Reading the interface of a minibinder against a Crp/Fnr family regulator

The starting design was a 64-residue minibinder, two helices joined by a long loop, lying along a mostly helical face of a Crp/Fnr family transcriptional regulator from Pseudomonadota. All structures and binding outcomes here are predictions, with no measured affinities behind them.

Target sequence: MAHEENKAFLRRVPLLSSLNEQQLETLAAGSTRRNFPKGRTIVSEGEPSQSLYILLSGRAKVQRSDSEGKEVILAVLGSGDFFGEMSLIDEAPRSASVITLESCDFMSINKDAFRAMLLQSAEMCMAVMRGMVRRLREADRKIETLALLDVYGRVARVLLDFSEVVNGERIVKNKLPRQEIAKMIGASREMVSRVMKGLEIDGYIVPMPEGRLMLREKISAYIS

Starting binder sequence: SELERRARRLRRFIKRLIRKFREIEGEDLSFDDSDSDSGSEILELFFELMAALQISQSFIAENQ

The binder's first helix followed the target from M126 to E144, laying L10, I14, I18 and F21 against it. Binder R11 formed salt bridges with target D140 and E144, and binder E25 formed one with target R130. The second helix brought F46, L49, A52 and L53 against the target's M129, M132 and L136, with F59 and I60 reaching target I143. Each trial mutated the best design so far, the parent sequence, and was compared with it.

Trial 1, Q54N in the second helix, made the binder more likely to bind, by the model. The glutamine had hydrogen-bonded to the backbone of target F82, whereas the shorter asparagine rested against target M86. Binder M50 also reached M86, binder I42 and Q57 picked up target C125 and L74, and binder F46 left target F114. The benefit may have come from this resettling of the helix more than from any one contact. N54 was carried forward.

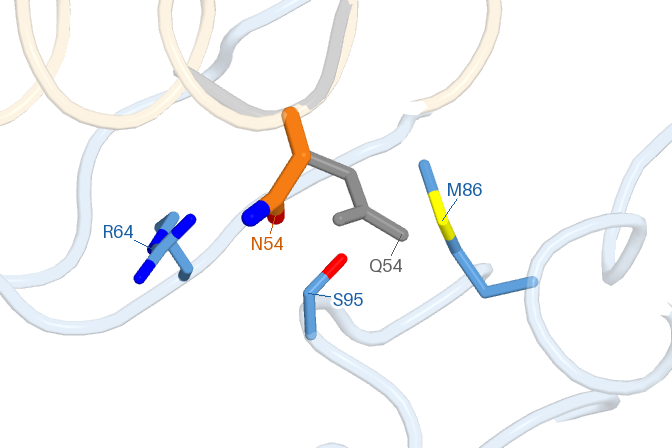
Q54N near target R64, M86 and S95, with the old binder laid onto the new pose, the old side chain gray, the new one orange and target residues blue. Each close-up shows one of several predicted models, with close polar atoms joined by dashes; the description keeps to bonds found in a majority of the models.

Trial 2 was A61I, near the end of that helix, and expected affinity stayed about the same. The alanine had touched target R64; isoleucine extended to D66, V72 and L74 in the target's strands, while binder I60 lost L74. The larger side chain fitted but may partly have displaced its neighbor. The parent sequence kept A61.

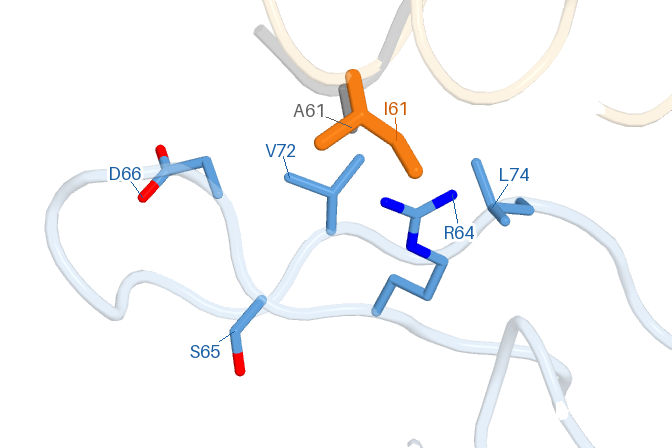
A61I with target R64, S65, D66, V72 and L74.

In trial 3, Q64S at the binder's C-terminus was expected to enhance affinity. Both glutamine and serine lay against target V72, so the contacts did not explain the gain. S64 joined N54 in the parent sequence.

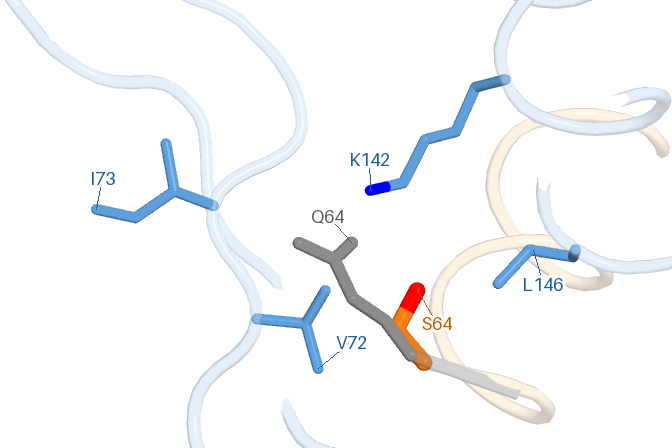
Q64S with target V72, I73, K142 and L146.

K15R, in trial 4, left the modelled likelihood of binding essentially unchanged. From the first helix, lysine and arginine alike only grazed target D140, and exchanging one positive charge for another at the rim probably offered little. K15 stayed.

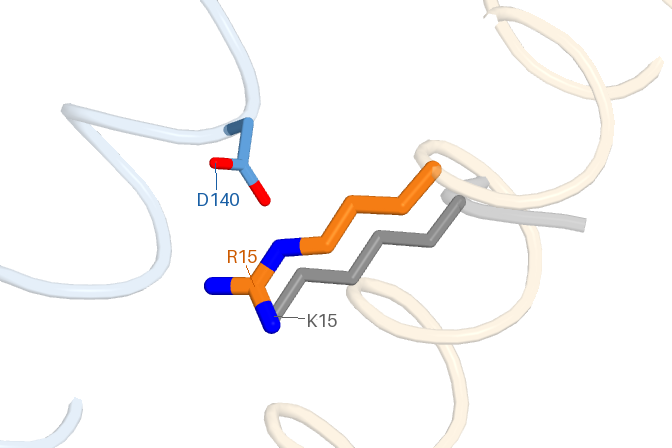
K15R beside target D140.

Trial 5 introduced N54V, which was expected to reduce affinity. In the current parent sequence the asparagine touched target M86 and P93, and valine kept only M86. A branched, nonpolar side chain may be a poor match for this spot beside a target loop, and valine is also not a good helix former. N54 was retained.

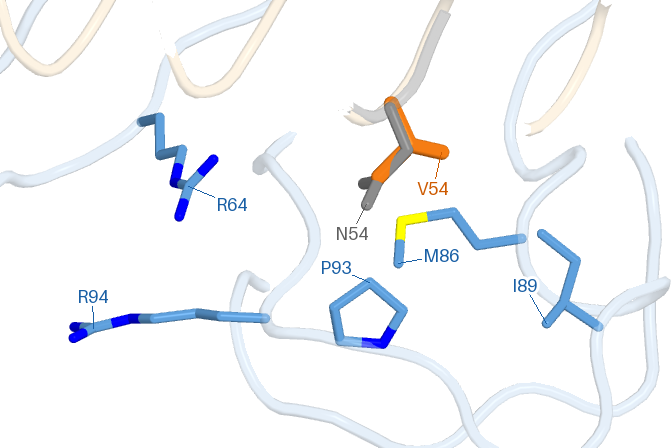
N54V with target R64, M86, I89, P93 and R94.

With F46M in trial 6, the binder was about as likely to bind as before, by the model. The phenylalanine of the second helix sat among target L88, L118, C125, V128, M129 and M132. Methionine gave up L88 and M132 but held the rest, and binder F47 gained target I89. A flexible hydrophobic side chain could apparently stand in for the ring, though the parent sequence kept F46.

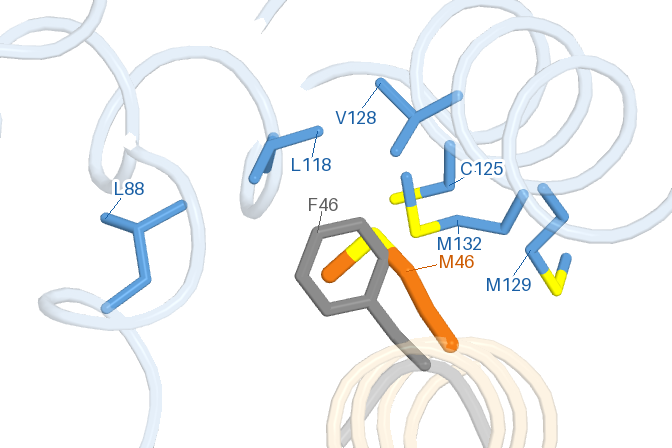
F46M among target L88, L118, C125, V128, M129 and M132.

Trial 7 put F46Y at the same position and left the binder less likely to bind, by the model. Tyrosine lost target L88 and V128, and binder M50 came away from target E85 and M132, although binder F47 and L53 gained target I89 and M86. Since methionine had also shed contacts without penalty, the likelier problem was the added hydroxyl, which is costly to bury among nonpolar groups. The mutation was dropped.

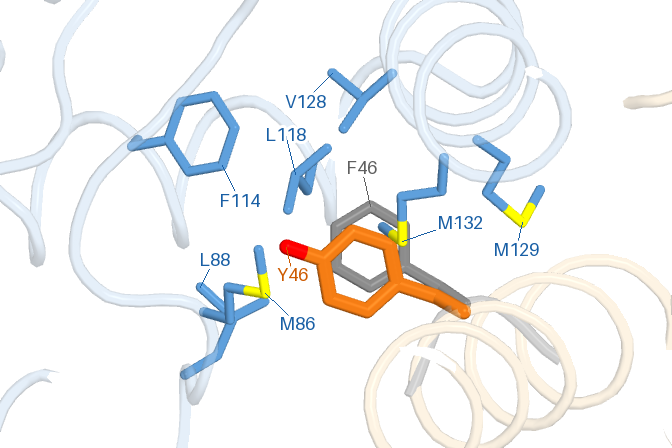
F46Y with target M86, L88, F114, L118, V128, M129 and M132.

Trial 8, L49E, was expected to reduce affinity sharply. One helical turn beyond position 46, the leucine had nestled against target M129, M132, V133 and L136. With glutamate, the binder could not be placed reliably, so there were no new contacts to read. Burying a negative charge against such an oily surface was the probable cost, and L49 remained.

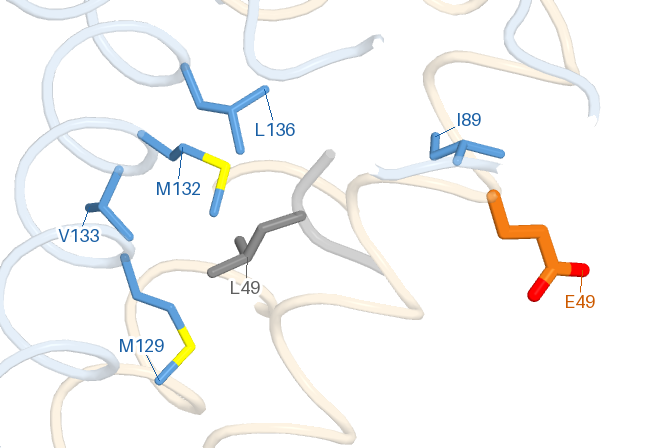
L49E, laid onto the parent sequence's pose, with target I89, M129, M132, V133 and L136.

Trial 9 combined M50T, L53Q, N54R and A61V, all in the second helix, and together they were expected to enhance affinity. M50 had spread over target E85, M86, L88, I89 and M132; the smaller threonine touched M86 and D90. L53 had lain against target R135 and L136, and glutamine kept L136 while exchanging R135 for M86. R54 retained the asparagine's contact with target M86, formed a salt bridge with D90 and hydrogen-bonded to the backbone of P93. V61 settled against target R64, D66 and V72, which alanine had only brushed.

Elsewhere, binder F46 gained target I89, binder I42 moved from target C125 to M129, binder E4 moved from target V151 to M191, and binder S1 lost a backbone hydrogen bond to target I185. More polar side chains plausibly suited the area around target D90, but no single mutation could be credited. All four entered the parent sequence.

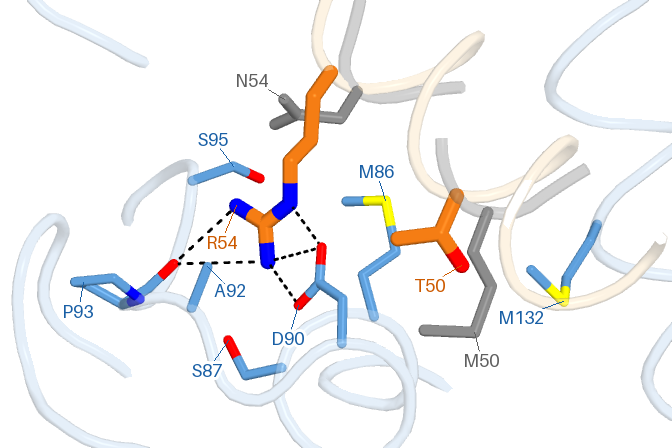
M50T and N54R with target M86, S87, D90, A92, P93, S95 and M132.

S58D, in trial 10, neither enhanced nor reduced expected affinity appreciably. The serine's hydrogen bond from the second helix to target R64 became a salt bridge. At the far end, binder S1 regained target I185 and binder E4 lost a hydrogen bond to target S188. An ion pair pays to shed its water, which may be why it did no better than the neutral bond. S58 was kept.

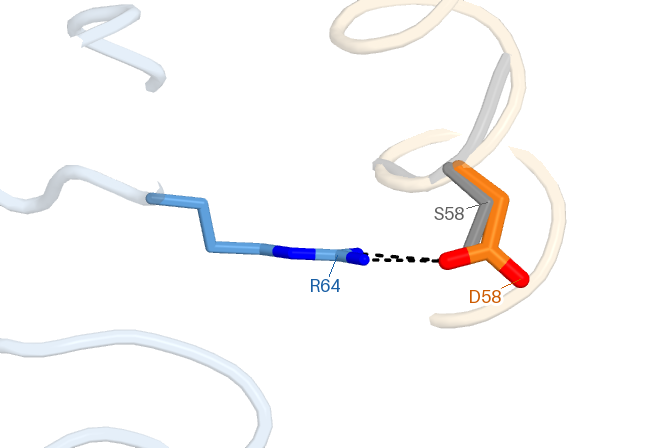
S58D beside target R64.

Trial 11 made I24L, L29A, Q53L and V61A together, with little effect on the modelled likelihood of binding. In the first helix, L24 added target M129 to the isoleucine's contact with M126. In the loop, A29 lost the leucine's faint hold on target A122 and M126. The restored L53 added target M132 and R135 to M86 and L136, while A61 kept only target R64. Among other shifts, binder S58 lost its hydrogen bond to R64 and binder I42 regained target C125. Reversing two mutations from trial 9 without net loss hinted that T50 and R54 mattered more, though the other changes could have compensated. The parent sequence was unchanged.

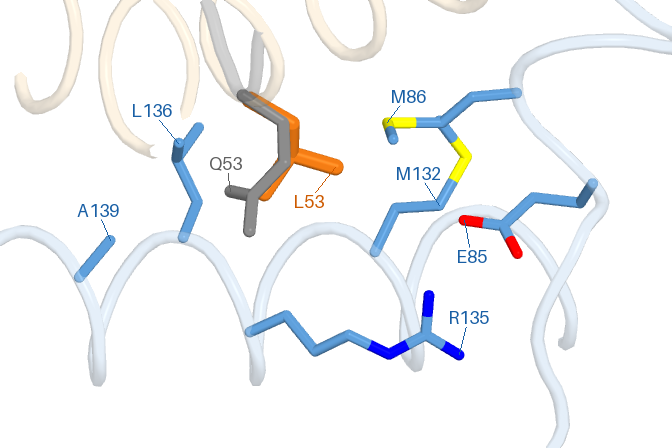
Q53L with target E85, M86, M132, R135, L136 and A139.

After A52S in trial 12, the binder was far less likely to bind, by the model. The alanine in the second helix had sat against target L136, and the serine variant gave no dependable complex to inspect. A hydroxyl pressed against leucine, or a less stable helix, could be responsible, but one lost contact hardly explained so large an effect. A52 stayed.

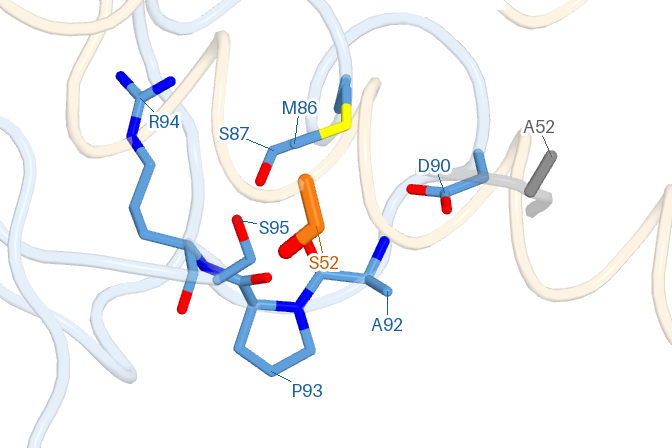
A52S, laid onto the parent sequence's pose, with target M86, S87, D90, A92, P93, R94 and S95.

Trial 13, E25D at the end of the first helix, left expected affinity about level. Like glutamate, aspartate touched target M126 and formed a salt bridge with R130, although binder E4 lost target S188 and M191. Either length of acid evidently reached the arginine, and E25 was retained.

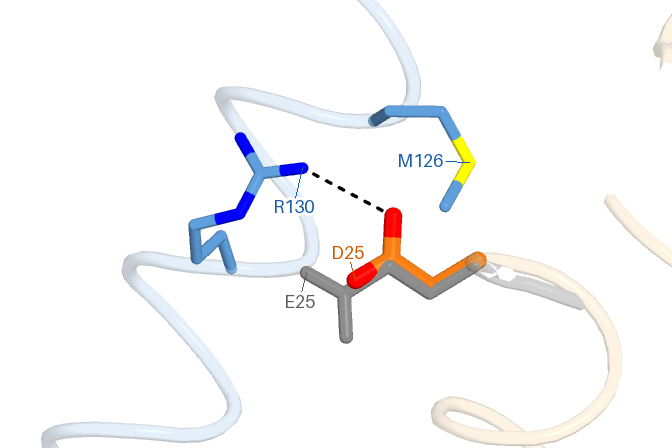
E25D with target M126 and R130.

For R54K, in trial 14, the model found binding about equally likely. Lysine preserved the salt bridge with target D90 and touched S95, but lacked the arginine's contact with M86 and its hydrogen bond to P93. Binder L3 also lost target A147. This suggested that the shared positive charge mattered more than arginine's particular geometry. The parent sequence kept R54.

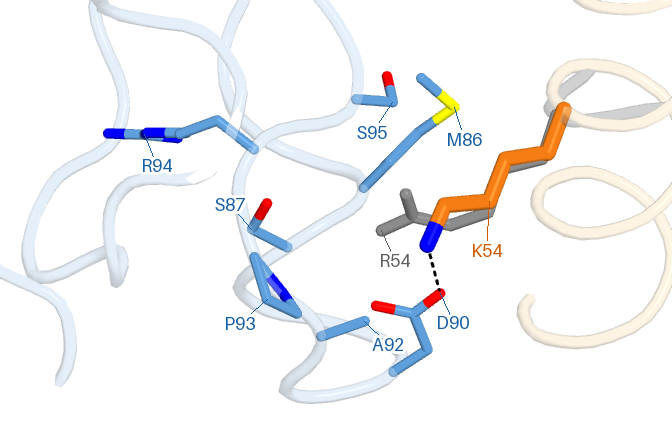
R54K with target M86, S87, D90, A92, P93, R94 and S95.

Trial 15 was F47M, which made no real difference to expected affinity. From the second helix, both side chains lay against target I89 and D90, and binder S1 recovered its backbone bond to target I185. The site did not seem to need an aromatic ring. F47 remained.

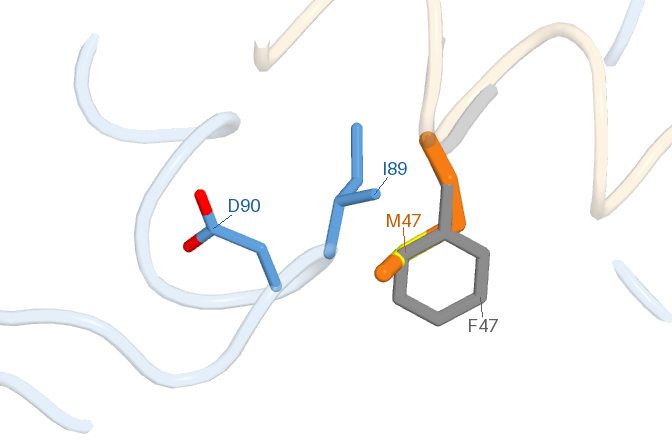
F47M with target I89 and D90.

The best design overall was the one from trial 9, differing from the start by M50T, L53Q, Q54R, A61V and Q64S. By the model it was far more likely to bind than the starting design, and its interface was predicted with confidence.

Final binder sequence: SELERRARRLRRFIKRLIRKFREIEGEDLSFDDSDSDSGSEILELFFELTAAQRISQSFIVENS

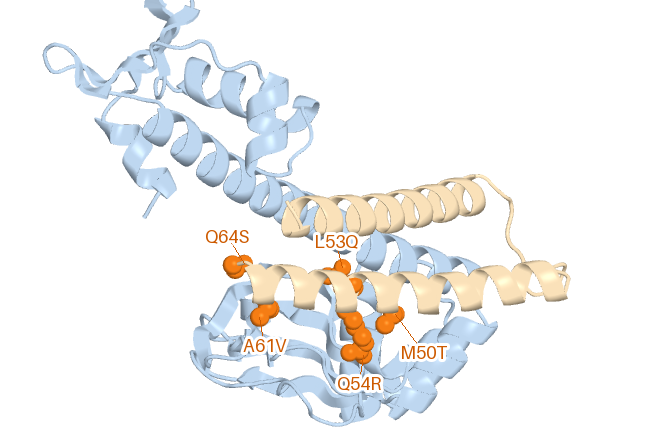
The final complex, with the target pale blue, the binder pale orange and side chains that differ from the start as orange spheres.

The predictions favor a nonpolar core over the target surface from C125 to L136: phenylalanine or methionine at binder position 46, leucine at 49 and alanine at 52. Binder I14, I18 and F21 also covered this helix, with F59 and I60 near target I143 and R11 paired with target D140 and E144, though none of these was varied. Around the core, the predictions favor a polar side chain at binder 54, with arginine or lysine alongside T50 facing target D90, an acid at 25 for target R130, and serine over glutamine at 64. Binder positions 15, 47, 58 and 61 tolerated the replacements tried, and extra contacts there were not predicted to bring better binding. The changes to avoid, by the model, are valine at 54, tyrosine at 46 and, above all, a charge at 49 or a hydroxyl at 52.